Client: The target is a YCII-related domain-containing protein from Pseudomonadota: MLYASFARVRPDKVDKLQAWLAELMRRRAEVLESFRQEGTREEQAYLLPDGQGFVLVHITDADDSDQANAAYETSSLPIDIEHHAMLEECLAERLPLRPSYRCTAAGD

The starting nanobody is: QVQLVESGGGSVQAGGSLRLSCAASGSTSGIRVMGWYRQAPGKQRELVAAITSKGNTNYADFVKGRFTISRDNAKNTVYLQMNSLKPEDTAVYYCKATEWEEGAIYFGRSYWGQGTQVTVSS

Co-folded model of the target and the binder:
């Protein structure tokens, strides 16, 4: 199932967050280990510019968002610990958006 | 906002038992996971046990069946029953609660208690 999460990026942390996203791409083996714990198949992240700064758009294909979050929250993997710290430093307001349209050919 | 208050720490002899409690107050309806972490002097804080709002549990390997996490939804309280305590279990134990919105991943918010000391003597 596709999930999407949105948060404003703190204005002085955009370059740092972008560098972290690039670092995640270099550390693919560790990211895949995190995926196995979460039941995640794929993820993408975008830094979306608007008139107020940047929004982090995070898109995940996973079995269940509660399962993925619970695994992420209790993970001892170094990459997950670093990810927690990076998001806490770089993100500001979370934007609680829900799909205005959703259609799937598969089951939920 | 969520506030967490731990209790139940103290001193015991090796082989003894303690039960820790963590009561959550404030805006608790979004809390999806609660757990216990511990930190010994000079060491990093590490997971001990966690329980989701649906009752699923996760234990660190060093627990080896000695500890049990449980929850009382009516009281917004989680417990850690600690049996067969060893001197290596000596640490400050912290409660953590994390909330997230349905359908959001990675963007949760976490709250920590102030910690309760557990001391296990030889």

Where does it sit?

Consultant: Across the target's strands around S5 and H58 and the helical stretch from S65 to T74, mainly through CDR3. Structures and outcomes here are computed, so every statement about binding is a prediction. Numbering is sequential along each chain, without an antibody scheme. Substitutions are always in the binder, and the residues they touch are the target's.

Client: The first design has K to Y at position 54, G to E at position 103 and I to L at position 105.

Consultant: K54 in CDR2 grazes D66. In CDR3, G103 brushes Y3, A4, S5 and S65, while I105 packs against Y3, T60, S65 and A68. The design ranks about level with the start. Y54 hydrogen-bonds to D66, E103 pairs with target R98 and R102, and L105 keeps the packing, adding N69. The extra contacts bring no net gain.

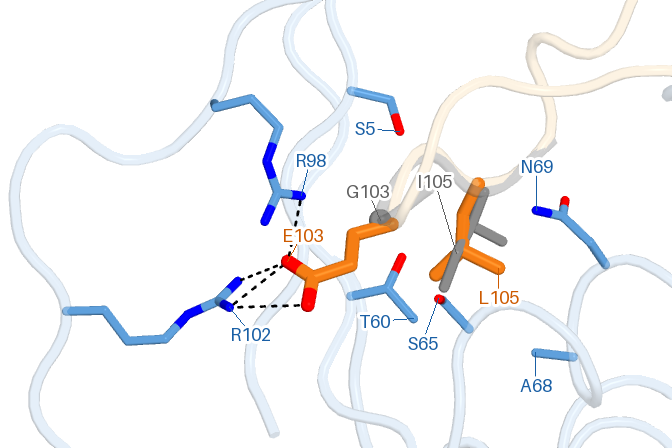
I to L at position 105 and G to E at position 103, near target S5, T60, S65, A68, N69, R98 and R102, with old side chains gray, new ones orange and target residues blue. Each close-up shows one of several predicted models, with close polar atoms joined by dashes; the text counts only contacts that most of the models share.

Client: What about R to W at position 32, T to S at position 98 and E to S at position 101?

Consultant: R32 in CDR1 forms a salt bridge with D66. In CDR3, T98 hydrogen-bonds to E73 and E101 lies against P96. The design ranks far lower. No reliable pose emerges, so the cause is unclear.

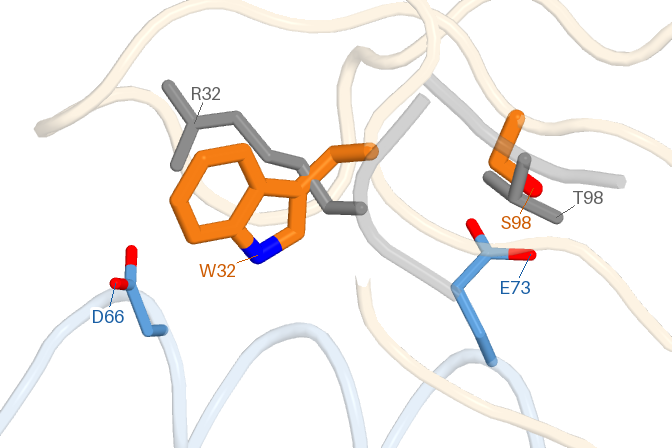
R to W at position 32 and T to S at position 98, with target D66 and E73.

Client: And F to L at position 107 alone?

Consultant: F107 in CDR3 lies against S5, F6, A7, L56, H58, L87 and L91. The modelled interaction is essentially unchanged. Leucine keeps the first three and adds packing and a backbone hydrogen bond with R94, which may offset its shorter reach.

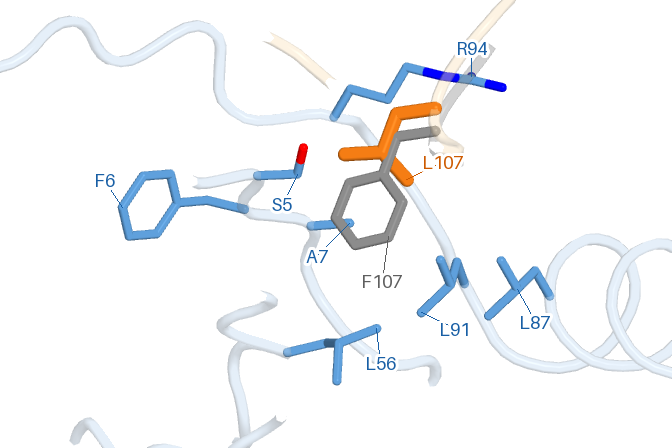
F to L at position 107, among target S5, F6, A7, L56, L87, L91 and R94.

Client: Suppose F to L at position 107 comes with K to L at position 96 and W to P at position 100.

Consultant: Besides those F107 contacts, K96 forms a salt bridge with E73, and W100 hydrogen-bonds to D66 and covers N69 and A70. This is expected to hurt badly, and no dependable pose results. Since L107 is tolerated alone, suspicion falls on losing the charge, the large ring or both.

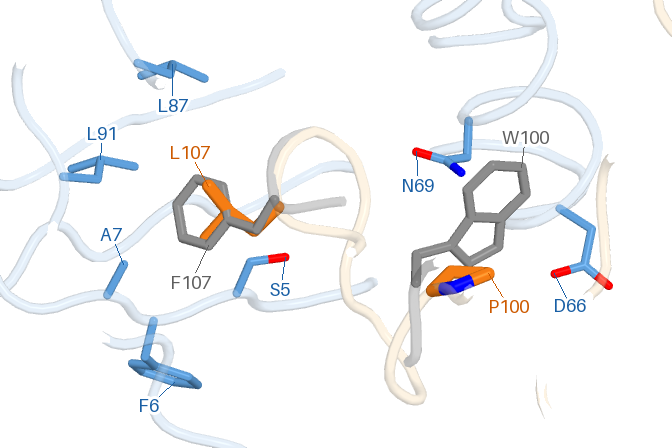
F to L at position 107 and W to P at position 100, with target S5, F6, A7, D66, N69, L87 and L91.

Client: G to S at position 103?

Consultant: The glycine only skims the strand around Y3, and S65. The rank hardly moves. Serine likewise skims Y3, A4 and L97, while binder E102 gains a backbone hydrogen bond to S65. There seems to be room here, but little to grip.

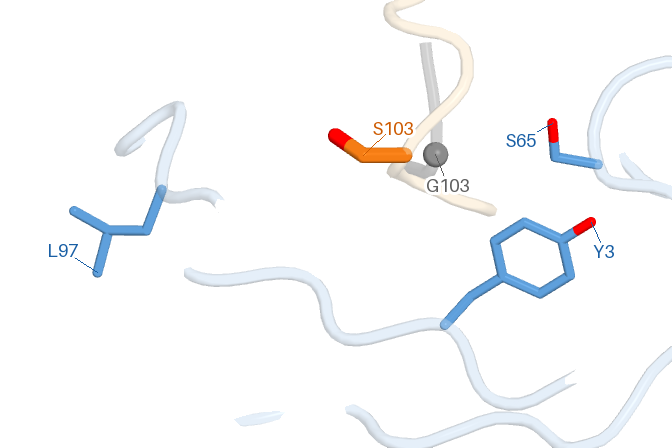
G to S at position 103, beside target Y3, S65 and L97.

Client: Take N to V at position 58, T to N at position 98 and G to E at position 103.

Consultant: Binder N58 in CDR2 hydrogen-bonds to T74, T98 bonds to E73, and G103 has only glancing contacts. The design ranks much the same. Valine loses its bond, asparagine keeps the one to E73, and binder V33 leaves E73. E103 again reaches target R98 and R102, but such exposed salt bridges may add little.

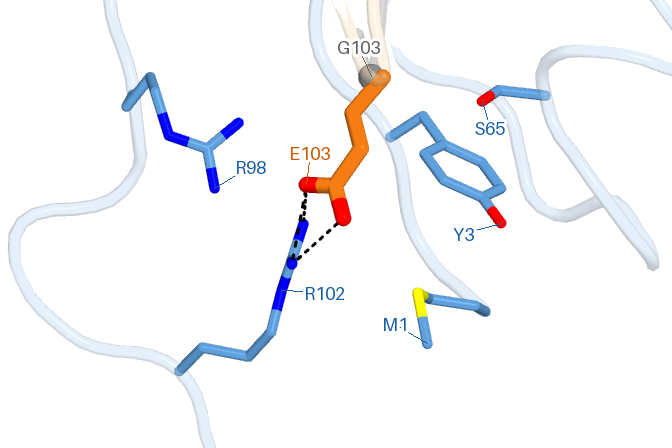
G to E at position 103, with target M1, Y3, S65, R98 and R102.

Client: How about K to N at position 54, I to M at position 105 and G to A at position 108?

Consultant: K54 grazes D66, I105 fills the patch by Y3 and T60, and G108 in CDR3 brushes R94. The modelled interaction gets weaker. N54 has no lasting contact, M105 keeps the same partners, and A108 bonds to R94 through its backbone. The contacts offer no clear explanation.

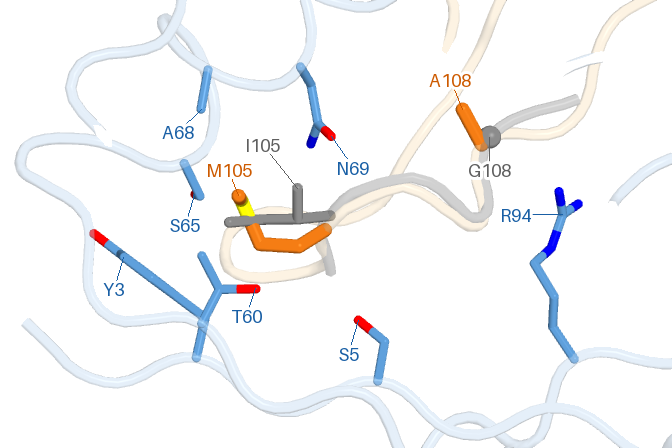
I to M at position 105 and G to A at position 108, with target Y3, S5, T60, S65, A68, N69 and R94.

Client: T to D at position 52 with T to V at position 98?

Consultant: T52 in CDR2 just reaches A70, and T98 both packs against E73 and bonds to it. The pair is expected neither to help nor to hurt, so the start remains the running best. D52 stays marginal and V33 leaves E73. V98 packs there without the hydrogen bond, suggesting that bond is dispensable.

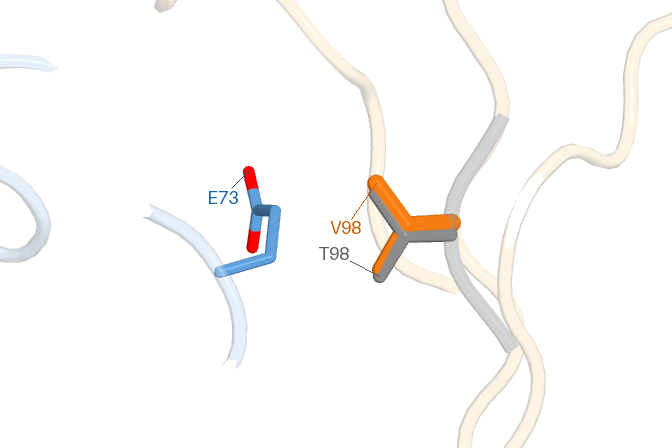
T to V at position 98, beside target E73.

Client: What does V to L at position 33 do?

Consultant: V33 in CDR1 rests on E73. The design ranks higher and becomes the running best. Leucine spans A70 and E73, probably covering the helix better, although T98 loses its hydrogen bond and W100 leaves A70.

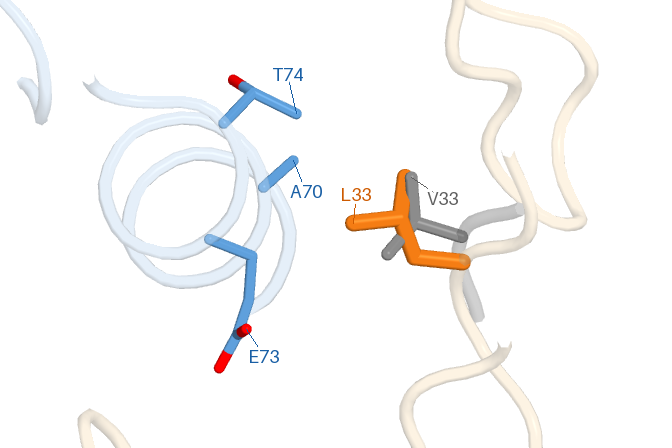
V to L at position 33, with target A70, E73 and T74.

Client: From there, consider L to F at position 33, E to N at position 101 and I to Y at position 105.

Consultant: L33 covers A70 and E73, E101 touches P96, and I105 sits against Y3, T60, S65 and A68. The modelled interaction gets much weaker. F33 adds T74 and Y105 adds A62, while N101 scarcely reaches P96. The rings may crowd their sites, but no substitution is isolated.

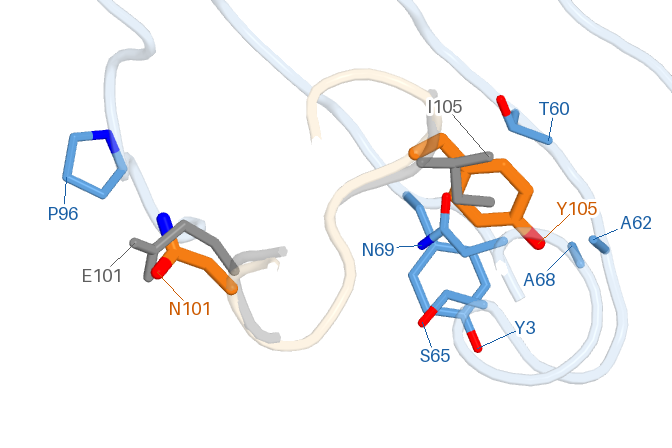
I to Y at position 105 and E to N at position 101, with target Y3, T60, A62, S65, A68, N69 and P96.

Client: E to P at position 101, A to F at position 104 and G to S at position 108?

Consultant: E101 touches P96, while A104 and G108 make backbone hydrogen bonds to N69 and R94 respectively. Together the substitutions are expected to help, and all three enter the running best. F104 keeps its bond and lays its ring against target P96, L97 and R98, and S108 bonds to E73. P101 has no stable contact, and binder R32 loses D66. New packing or a stiffer loop could be responsible.

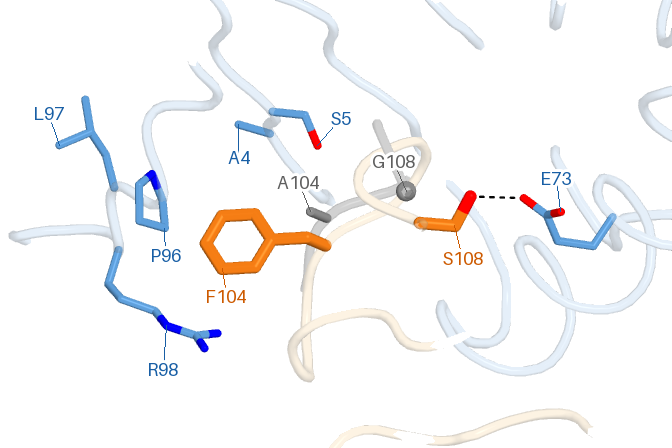
A to F at position 104 and G to S at position 108, with target A4, S5, E73, P96, L97 and R98.

Client: Now L to R at position 33.

Consultant: The leucine lies over A70 and E73. This design ranks far below the running best. Arginine packs against T74 instead, with no salt bridge to E73, and S108 loses its bond there. The spot appears to favor nonpolar fit over charge.

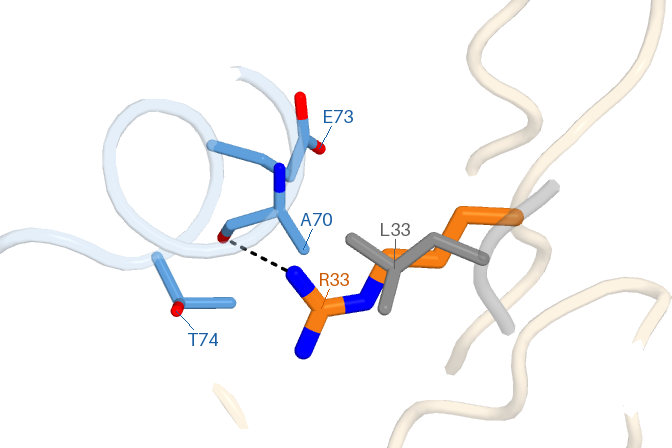
L to R at position 33, near target A70, E73 and T74.

Client: And I to P at position 105?

Consultant: Besides packing around Y3 and T60, I105 makes a backbone hydrogen bond to S5. The modelled interaction weakens sharply. Proline shifts to N69, and binder L33 and K96 lose E73. With no backbone NH and a short ring, proline probably can neither pair with the strand nor fill the patch.

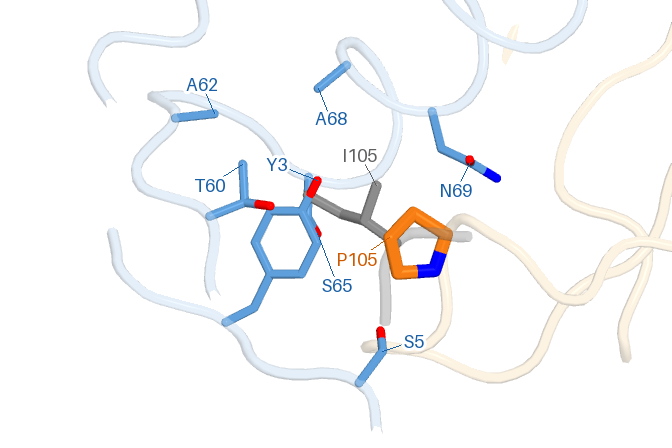
I to P at position 105, with target Y3, S5, T60, A62, S65, A68 and N69.

Client: What of L to Y at position 33, Y to R at position 106 and F to A at position 107?

Consultant: L33 covers A70 and E73. Y106 bonds to E43 amid target H58, Y72, H83 and L87, and F107 contacts S5, F6 and R94 to P96. The combination is expected to hurt greatly. Y33 trades A70 for T74, R106 forms salt bridges with E38 and E43, and A107 makes only faint contact. The new charge pairs seemingly cannot replace the lost packing.

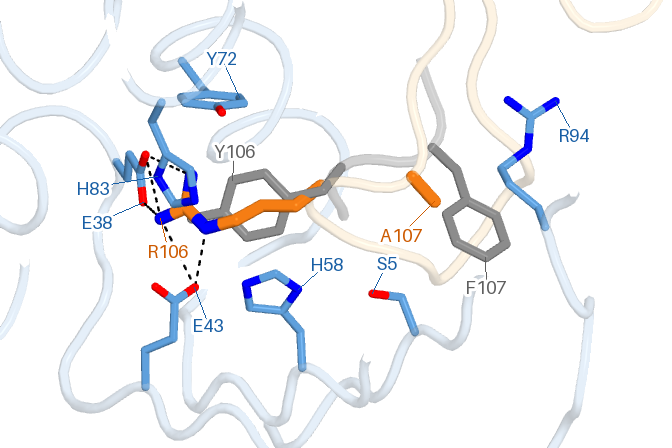
Y to R at position 106 and F to A at position 107, with target S5, E38, E43, H58, Y72, H83 and R94.

Client: What if L to V at position 33 restores the original residue?

Consultant: L33 again starts on A70 and E73. The design ranks much lower. Valine holds only A70, although R32 regains D66. Leucine's extra reach seems especially important with the altered CDR3.

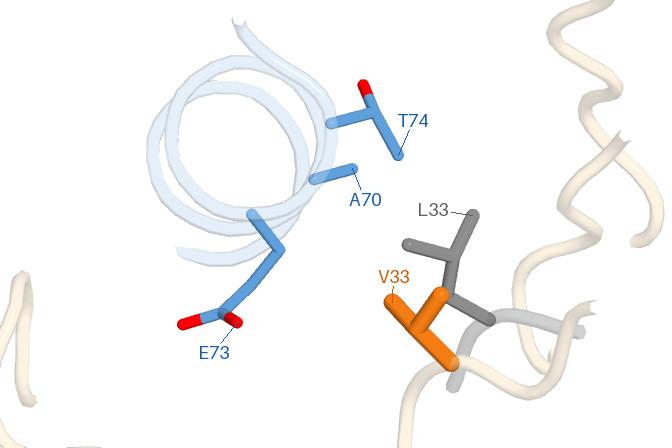
L to V at position 33, beside target A70, E73 and T74.

Client: N to K at position 58 with T to V at position 98?

Consultant: Binder N58 bonds to T74, and T98 now only packs against E73. The modelled interaction gets stronger, so both join the running best. Lysine lies along T74 and bonds to its side chain and backbone, while valine retains the E73 contact. The lysine's reach is a plausible cause, though it is not isolated.

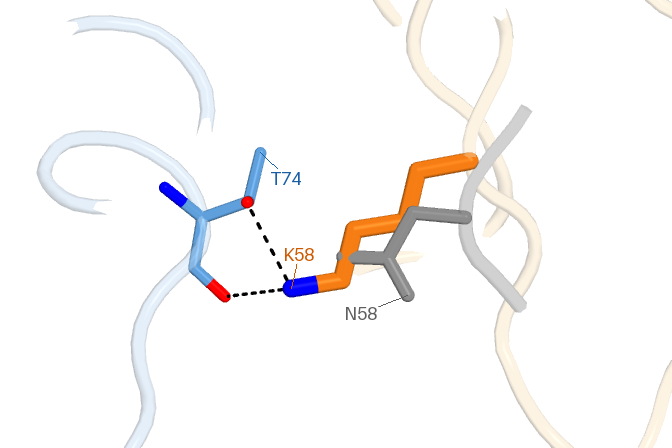
N to K at position 58, with target T74.

Client: Then K to N at position 58 with F to V at position 104?

Consultant: K58 holds T74, and F104 now rests against S5, F6, L95 and P96. This ranks lower. Asparagine keeps just a hydrogen bond to T74, and valine just the backbone bond to N69. Either loss of packing could account for it.

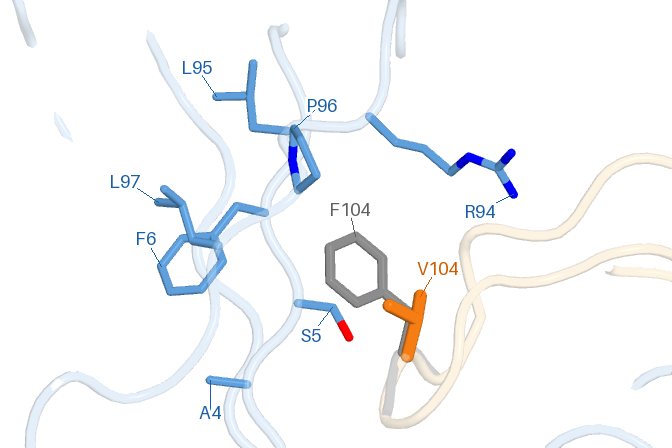
F to V at position 104, with target A4, S5, F6, R94, L95, P96 and L97.

Client: And P to E at position 101?

Consultant: P101 now packs against R94. The substitution is expected to hurt. Glutamate pairs with target R98, but binder E99 and K54 lose salt bridges to R94 and D64, and L33 leaves E73. Proline may help by holding the loop's shape.

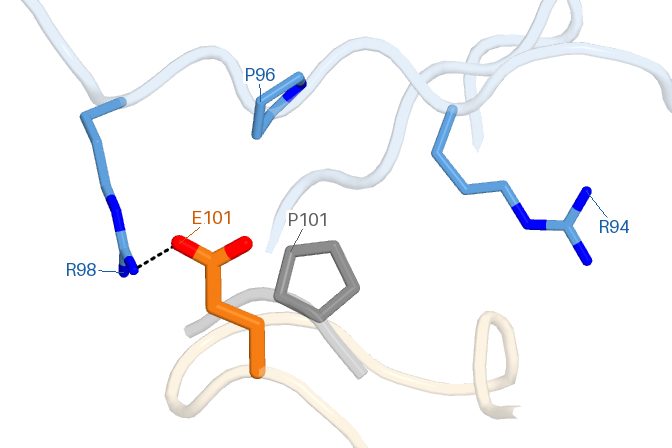
P to E at position 101, near target R94, P96 and R98.

Client: Which design is best overall, and what does this target want?

Consultant: The one carrying L33, K58, V98, P101, F104 and S108, which ranks far above the start with a confidently predicted interface: QVQLVESGGGSVQAGGSLRLSCAASGSTSGIRLMGWYRQAPGKQRELVAAITSKGNTKYADFVKGRFTISRDNAKNTVYLQMNSLKPEDTAVYYCKAVEWPEGFIYFSRSYWGQGTQVTVSS

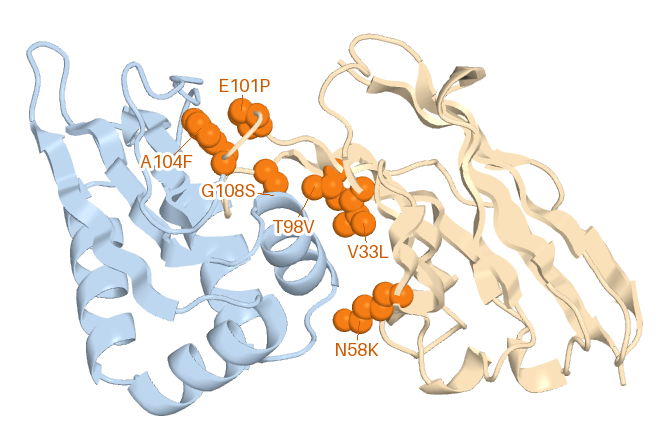
The whole final complex, with the target pale blue, the binder pale orange and side chains that differ from the start as orange spheres.

Consultant: The predictions favor a hydrophobic CDR3 core: F104 against target F6 and P96, isoleucine or perhaps leucine at 105 with its backbone bonded to S5, Y106 among target H58, Y72 and H83, and phenylalanine or leucine at 107. Proline suits position 101. Along the helix, they favor leucine at 33 over A70 and E73, with binder W100 on D66, K96 paired with E73 and K58 on T74. Binder positions 98 and 103 look tolerant.

They argue against proline at 105 and valine or arginine at 33. Aromatics at 33 and tyrosine at 105 are also suspect, though seen only in combinations. Above all, they discourage trading snug packing or loop shape for extra salt bridges.